# Editing a minibinder against bacterial ribonuclease HI

The target is bacterial ribonuclease HI: MASTPNSVTLYTDGACSMNPGPGGYGAVILYGDGRREELSAGYKMTTNNRMEIMGAIAALSHLQEPSQVLLYTDSRYMVDAMSKGWAKKWKANGWQRNAKEKAKNPDLWETMLTLCEKHQVTFQWVKAHAGNKENERCDRLAVAAYQNNPNLVDEGFGKF

The starting minibinder is: EVEELSGPYSLTITASETKDGLLRINVQITLDGKTSEYTEEVKKAKSPNGKFRVDIRIDGKKLKVYPFPPARLLQ

Predicted structure:
């Protein structure tokens, strides 16, 4: 008997001082039963794009059951990579973007693609700082995380 | 046997690392207009199946909190 998928709405955002530098992410998870959960973490040394991807990974990893997910982000980089099939293409080509250059952040994209096998995820772009309250909350969480507690280590920073 | 906390609540989970290398999980929960705060410090998960949960007791019911990986994206 097939299980009934859970419907979840995610908002995620990443931020990074100096880029590279201290960074963080914030995520908001809206469940169908009215629960609202927020995630936040701060890192010693990372990049803005890595924090954007890590925020989505954290939110998706936090989901305890396979879910149908609508994910909002202001990261065009992440939306394009997932919606236009770039991350899948990079993986299929051994993480090459073209003949001369490797795709950046293959560690994070590998994880993201695995999570998207477990969950049905639709990525939707939203304009930053344009009145979307949940996107703005994610930004505040991300900035507060690296301003207050930038103590976690991004193990993949500088390796790819 | 402890009943799980149910109904609409708002939860904020912040992960950080202590000087001793522990994962610090701070949880703020708003339920029925009241906000409470809890802090747990746990060893980072190191097992290949390393998923763990912190159960927090609120008014005689439990809230399951699944710590998210702080730097490792998935194990």
């Amino acid at each position: 008997m097939a299980s009934t998928p859970n419907s979840v709405t995610l908002y995620t955002d990443g931020a990074c001082s100096m880029n590279p530098g201290p960074g963080g992410y914030g995520a908001v998870i809206l469940y169908g039963d009215g629960r609202r959960e927020e995630l936040s973490a701060g890192y010693k040394m990372t990049t803005n794009n890595r924090m954007e991807i890590m925020g989505a990974i954290a939110a998706l990893s936090h989901l305890q059951e396979p879910s149908q997910v609508l994910l909002y982000t202001d990261s065009r980089y992440m939306v394009d990579a997932m919606s236009k099939g770039w991350a899948k293409k990079w993986k299929a080509n051994g993480w090459q973007r073209n003949a001369k250059e490797k795709a950046k952040n293959p560690d994070l994209w590998e994880t993201m693609l695995t999570l998207c096998e477990k969950h049905q995820v639709t990525f939707q772009w939203v304009k930053a700082h344009a009145g979307n309250k949940e996107n703005e909350r994610c930004d505040r969480l991300a900035v507060a995380a690296y301003q207050n507690n930038p103590n976690l280590v991004d193990e993949g920073f500088g390796k790819f | 046997e402890v009943e799980e906390l149910s109904g609409p609540y708002s939860l904020t989970i912040t992960a950080s690392e202590t000087k001793d290398g522990l994962l610090r999980i701070n949880v703020q929960i708003t339920l029925d207009g009241k906000t409470s705060e809890y802090t747990e410090e746990v060893k980072k998960a190191k097992s290949p199946n390393g998923k763990f949960r912190v159960d927090i007791r609120i008014d005689g019911k439990k809230l399951k909190v699944y710590p998210f990986p702080p730097a490792r994206l998935l194990q």

All structures and changes in binding described here are computed predictions, not measurements.

## Round 1: E17A/Y66N

What is the impact of E17A/Y66N on binding strength?

Predicted binding strength increases greatly. In the binder's first strand, A17 keeps glutamate's contact with target N151 and adds a backbone hydrogen bond to it. In a binder loop, Y66 rests against target Q64 and hydrogen-bonds through its backbone to target H62, whereas N66 lies against H62 and bonds to the backbone of target S61. The smaller side chains may allow a closer fit, though neither edit can be credited alone. Both enter the baseline, the best design so far.

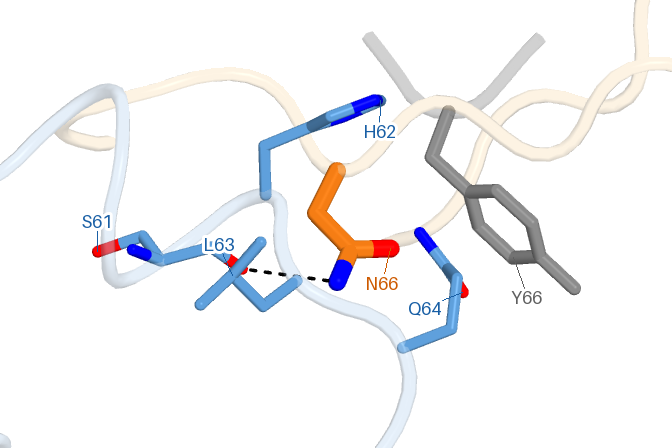
Y66N is shown with the old side chain in gray, the new one in orange, and target S61, H62, L63 and Q64 in blue. These views use one predicted model apiece and draw its polar contacts as dashes; the text counts only contacts that most of the models share.

## Round 2: I13V

Does I13V help or hurt?

It hurts predicted binding. Like isoleucine, valine in this first-strand position makes backbone hydrogen bonds with target E38 and S40 and touches target L39. Being a carbon shorter, it probably covers that hydrophobic leucine less well. The baseline keeps I13.

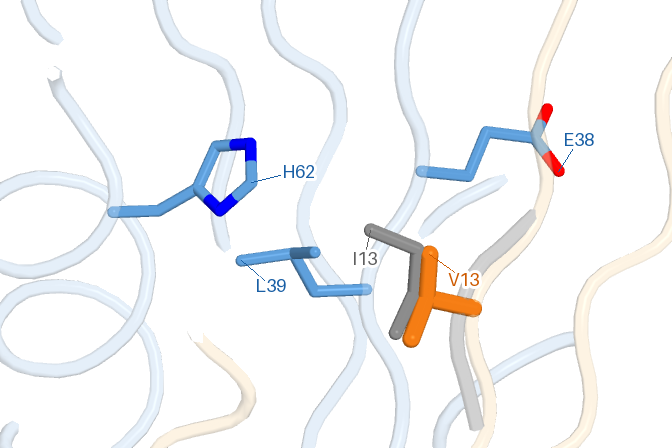
I13V is shown with target E38, L39 and H62.

## Round 3: K64R

If K64R goes into the binder, is the complex more or less stable?

It is predicted to be about equally stable. Both long, positive side chains lie against target Q64 from the binder's fifth strand. Lysine's backbone hydrogen bond to that glutamine disappears at no evident cost. The baseline keeps K64.

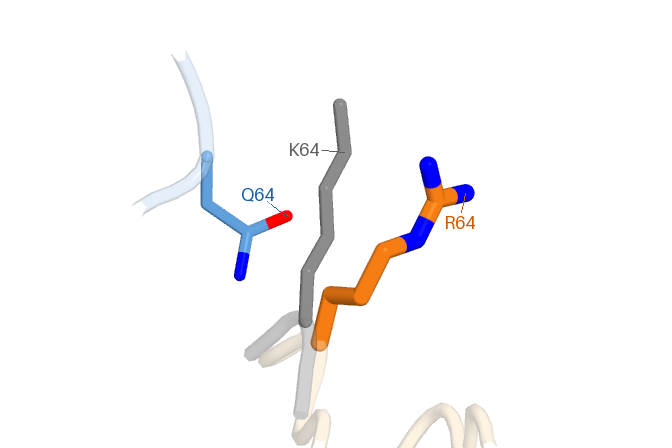
K64R is shown beside target Q64.

## Round 4: L11F

Does L11F weaken binding?

Yes, the model predicts a large loss. Binder L11, in the first strand, pairs its backbone with target R36 and E38 and leans on target E37. With phenylalanine, the binder cannot be placed reliably, so its contacts are unknown. The rigid ring may be too bulky here. The edit is dropped.

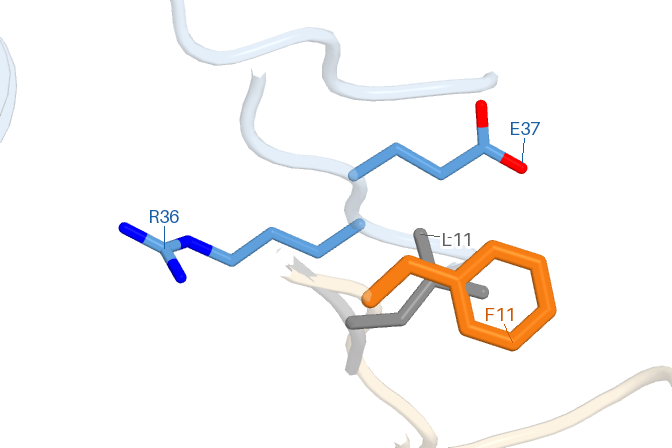
L11F is shown with target R36 and E37.

## Round 5: L63N

Does L63N leave the target bound more firmly than the baseline does?

No, far less firmly in the prediction. Binder L63 only grazes target E37, yet asparagine leaves the binding arrangement uncertain. So faint a contact does not explain the loss; perhaps leucine supports the binder's own fold from the fifth strand. L63 stays.

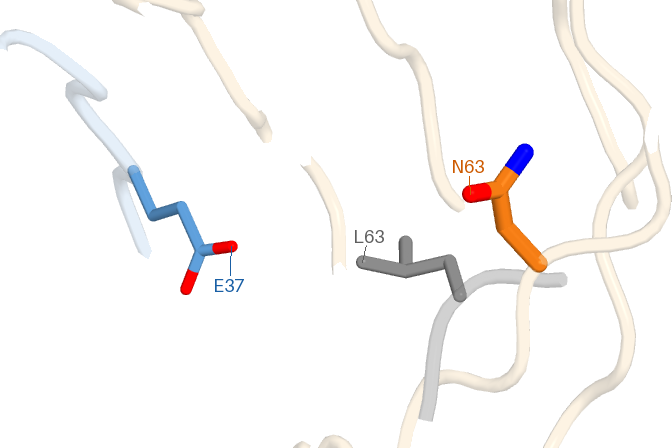
L63N is shown near target E37, with the variant laid onto the earlier design's pose.

## Round 6: A71F

How does A71F affect binding strength?

Predicted strength is essentially unaffected. Neither residue at this binder loop position makes a lasting contact with the target, so the added hydrophobic ring apparently finds no partner. Binder F68 loses touch with target A58 without a clear penalty. The baseline keeps A71.

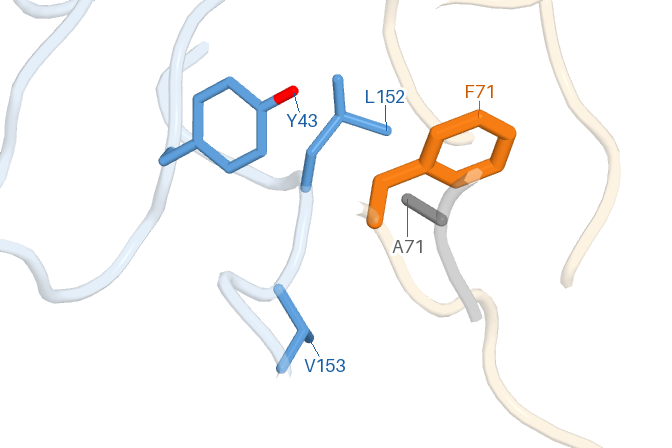
A71F is shown with target Y43, L152 and V153.

## Round 7: A17L/V65A

Does A17L/V65A help or hurt?

It hurts predicted binding badly. Binder L17 retains alanine's contacts with target N151 and also reaches target L152. In the fifth strand, however, V65 sits against target H62, which A65 only brushes, and binder N66 loses its hold on target S61 and H62. That loosening may outweigh the gain, although this round cannot separate the edits. Neither is kept.

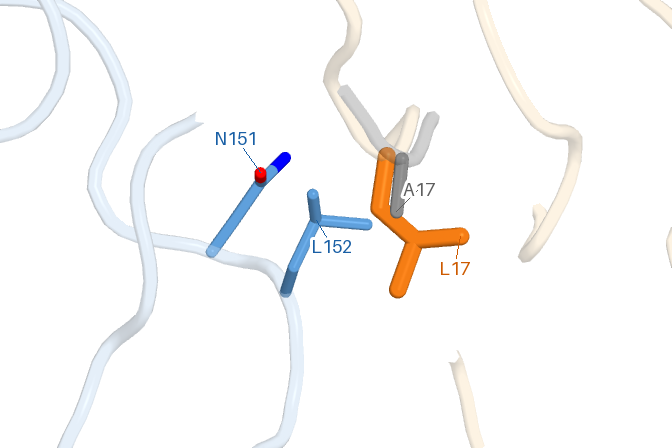
A17L is shown with target N151 and L152.

## Round 8: L11E/T14A

Would L11E/T14A make the complex more or less stable?

Much less stable, according to the model. Binder E11 preserves the backbone pairing but puts a negative charge beside target E37. The binder shifts, and its Y9 loses side-chain contacts with target R35 and E37. Binder position 14 hardly meets target S40 before or after, so losing leucine is the likelier cause. The baseline stands.

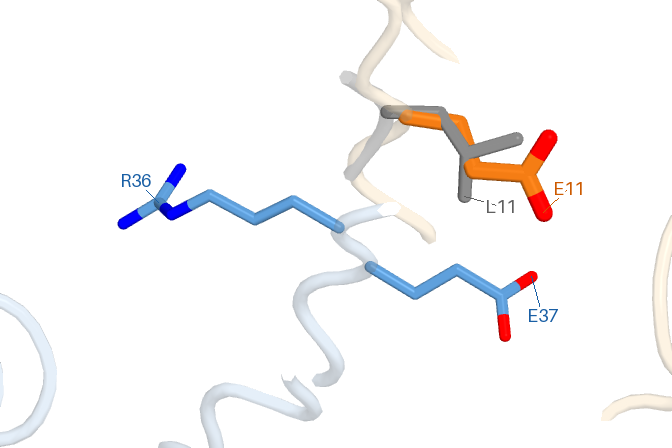
L11E is shown with target R36 and E37.

## Round 9: S10A/L11E

Does S10A/L11E weaken binding?

Yes, predicted binding is far weaker. Binder A10 touches target R36 as serine does, while binder E11 again sits near the like-charged target E37. The pose moves, breaking the hydrogen bonds from binder Y9 to target E37 and from binder N66 to target S61. A similar loss with a different companion edit strengthens the case against L11E. Both edits are discarded.

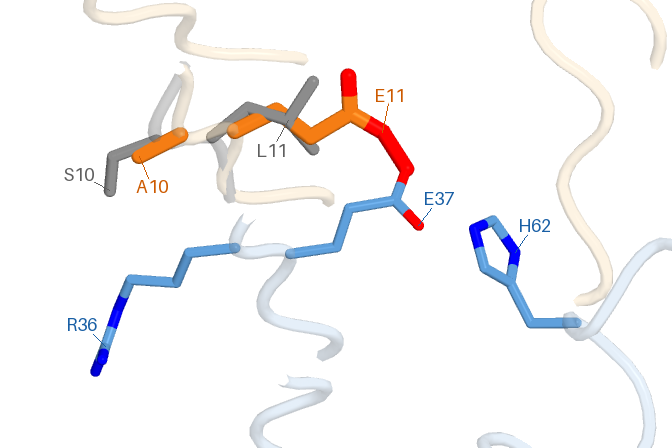
S10A/L11E is shown with target R36, E37 and H62.

## Round 10: I13R/N66A

Is the target held more firmly with I13R/N66A than with the baseline?

No, the modelled hold is far weaker. Binder R13 keeps the backbone pairing and the contact with target L39, even adding a hydrogen bond to target H62. Binder A66 touches target H62 and Q64 but lacks the amide that bonds to target S61, and the pose shifts. Either that missing bond or a charge beside the target's hydrophobic L39 could be responsible. Neither edit carries forward.

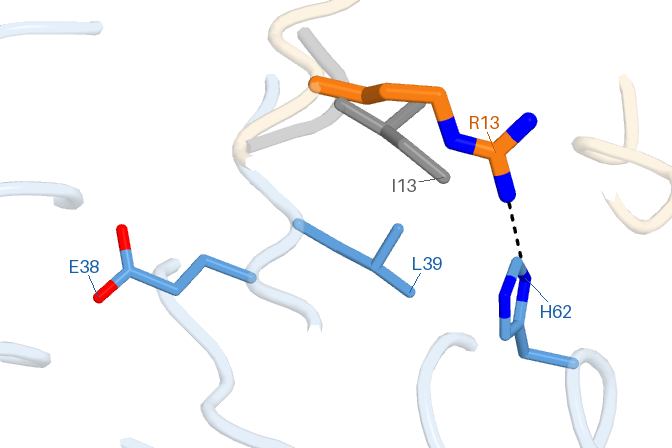
I13R is shown with target E38, L39 and H62.

## Round 11: T12H/L74V

What does T12H/L74V do to binding strength?

Computed binding strength decreases. In the first strand, H12 hydrogen-bonds to target E38 as threonine does and also reaches target L141. In a binder loop, V74 skims target E155, where leucine has no steady partner. Binder S10 loses contact with target R36, but these small changes do not clearly explain the result. The baseline is unchanged.

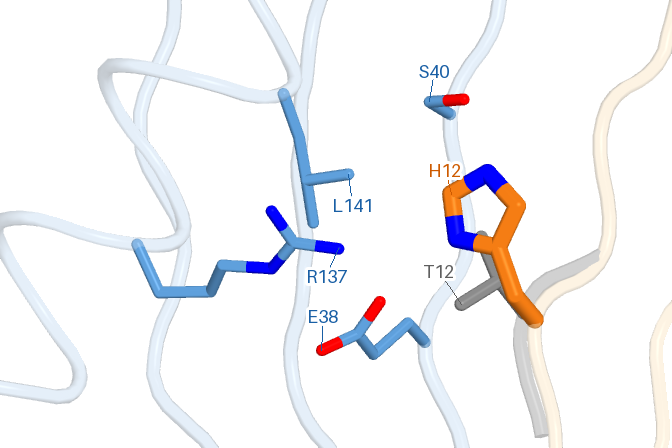
T12H is shown with target E38, S40, R137 and L141.

## Round 12: L11R/S16A

Does L11R/S16A help or hurt?

It hurts greatly in the prediction. Binder R11 keeps the backbone pairing and forms a salt bridge with target E37, but binder Y9 loses its contacts with that same glutamate. Binder position 16 stays marginal, near target N149. Since designs with either charge at position 11 fare poorly, repulsion alone seems an incomplete explanation: leucine's shape may help Y9 settle against the target. Both edits are dropped.

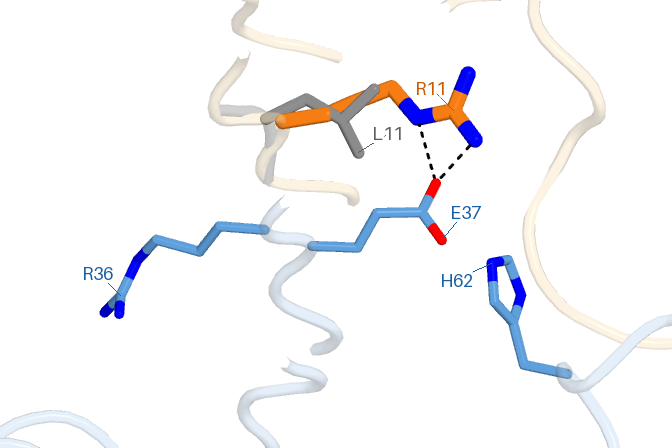
L11R is shown with target R36, E37 and H62.

## Round 13: I13T/A15V

With I13T/A15V in the binder, is the complex more or less stable?

It is predicted to be far less stable. Both strand positions keep their backbone hydrogen bonds, but the smaller, polar T13 loses isoleucine's contact with target L39. The binder moves, and its Y9 comes away from target E37. This fits a need for hydrophobic bulk at position 13, though A15V's share is unknown. The baseline stands.

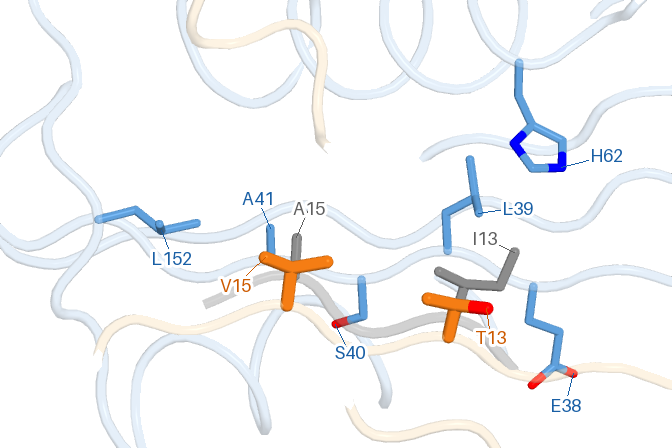
I13T/A15V is shown with target E38, L39, S40, A41, H62 and L152.

## Round 14: S10D/I13V

Does S10D/I13V weaken binding?

Yes, sharply, by the model's estimate. In the baseline, binder S10 touches target R36 and binder I13 touches target L39; the variant has no dependable docked structure to compare. I13V is unfavorable alone, and aspartate, a poor strand former, may compound the damage despite the nearby arginine. Neither edit is kept.

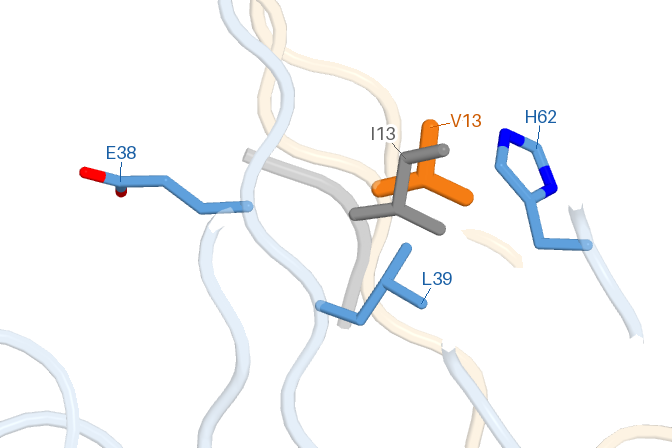
I13V is shown with target E38, L39 and H62, with the variant laid onto the earlier design's pose.

## Round 15: A15L

Does A15L leave the target bound more firmly than the baseline does?

Yes, more firmly in the prediction. Binder L15 keeps alanine's backbone hydrogen bond with target S40, and binder P8 gains a contact with target G34. Leucine offers more hydrophobic surface, but it gains no steady partner itself, so the contacts leave the improvement largely unexplained. A15L joins the baseline.

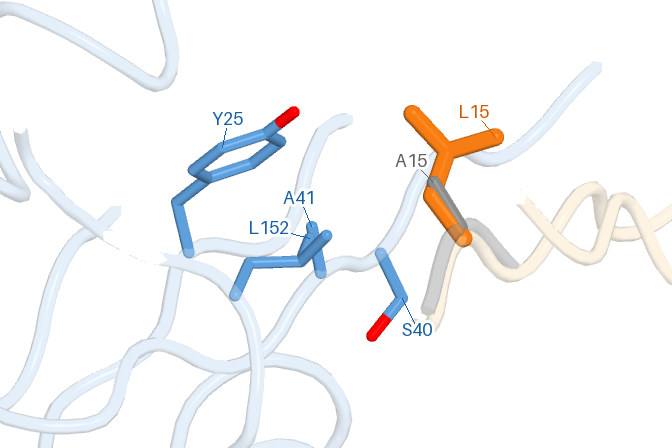
A15L is shown with target Y25, S40, A41 and L152.

## Round 16: G7Q/N66K

What is the impact of G7Q/N66K on binding strength?

Predicted strength decreases steeply. Binder loop position 7 only brushes target R35 with either residue. Binder K66 trades asparagine's hydrogen bonds with target S61 and H62 for a bond to target Q64, the pose shifts, and binder V65 leaves target H62. Lysine may be too long for asparagine's niche, though its effect is not isolated. Both edits are discarded.

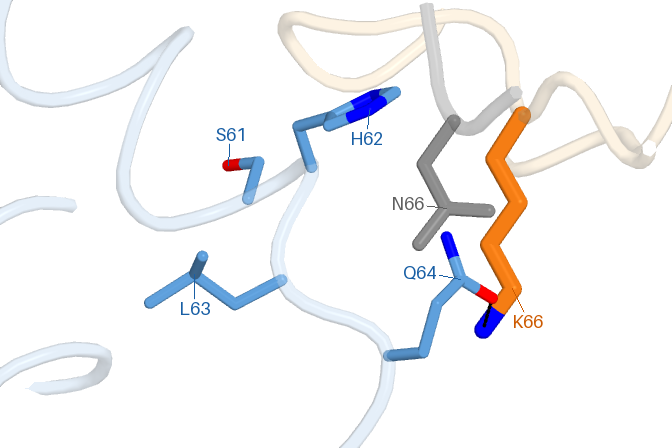
N66K is shown with target S61, H62, L63 and Q64.

## Round 17: V65Q/R72K

Does V65Q/R72K help or hurt?

It hurts modelled binding severely. Binder position 65 moves from target H62 to Q64, and binder loop position 72 from target E155 to T111. The shifted binder forms new hydrogen bonds, but its N66 loses target S61 and H62. The new bonds apparently cannot replace the fit around that histidine, and either edit may contribute. The baseline is unchanged.

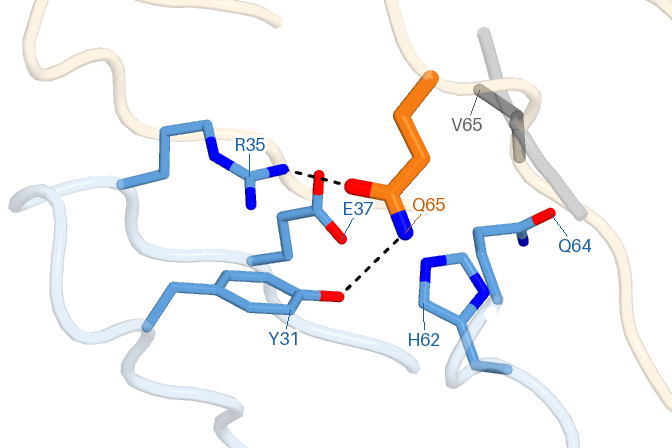
V65Q is shown with target Y31, R35, E37, H62 and Q64, with the old binder laid onto the new pose.

## Round 18: V65A

Would V65A alone make the complex more or less stable?

Far less stable, the model predicts. Alanine loses valine's contact with target H62, the pose shifts, and binder N66 loses its hydrogen bonds to target S61 and H62. Valine's branched side chain probably holds the neighboring loop in place. This edit could also account for the loss with A17L/V65A. V65 stays.

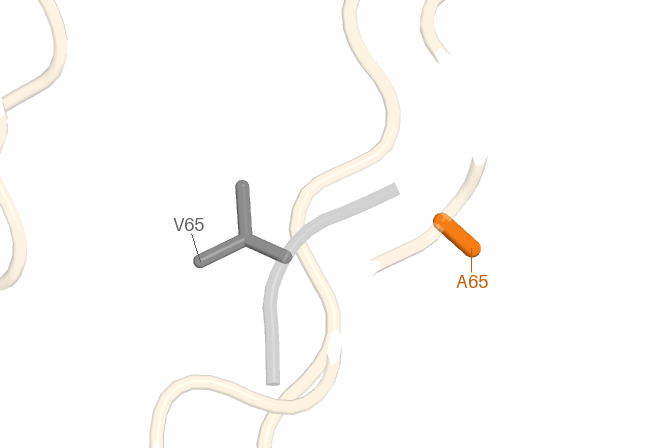
V65A is shown with the old binder laid onto the new pose and no target residue close enough to draw.

## What this target wants from a binder

The best design carries A15L/E17A/Y66N and is predicted to bind far better than the start: EVEELSGPYSLTITLSATKDGLLRINVQITLDGKTSEYTEEVKKAKSPNGKFRVDIRIDGKKLKVNPFPPARLLQ

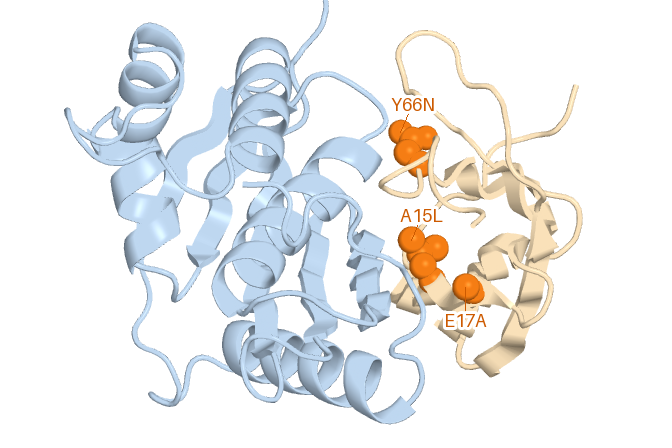
The final complex is shown with the target in pale blue, the binder in pale orange, and the side chains changed by A15L/E17A/Y66N as orange spheres.

The predictions favor a binder strand whose positions 9, 11, 13 and 15 pair backbone to backbone with target R36, E38 and S40. That pairing survives in many poorer designs, so side chains matter too. The preferred set is tyrosine at 9 and leucine at 11 against target E37, isoleucine at 13 against target L39, and leucine over alanine at 15.

They also favor a close fit around target H62, with a branched hydrophobic valine at binder position 65 and a short, hydrogen-bonding asparagine at 66. A small alanine at binder position 17 suits target N151, although its benefit is seen only together with Y66N.

The predictions argue against an aromatic ring at binder position 11, shorter side chains at 13 or 65, and a polar asparagine in place of L63. Paired edits also caution against charge at 11 and polar residues at 13. A new salt bridge or hydrogen bond is not expected to help when it comes at the expense of the existing fit around target E37 or H62.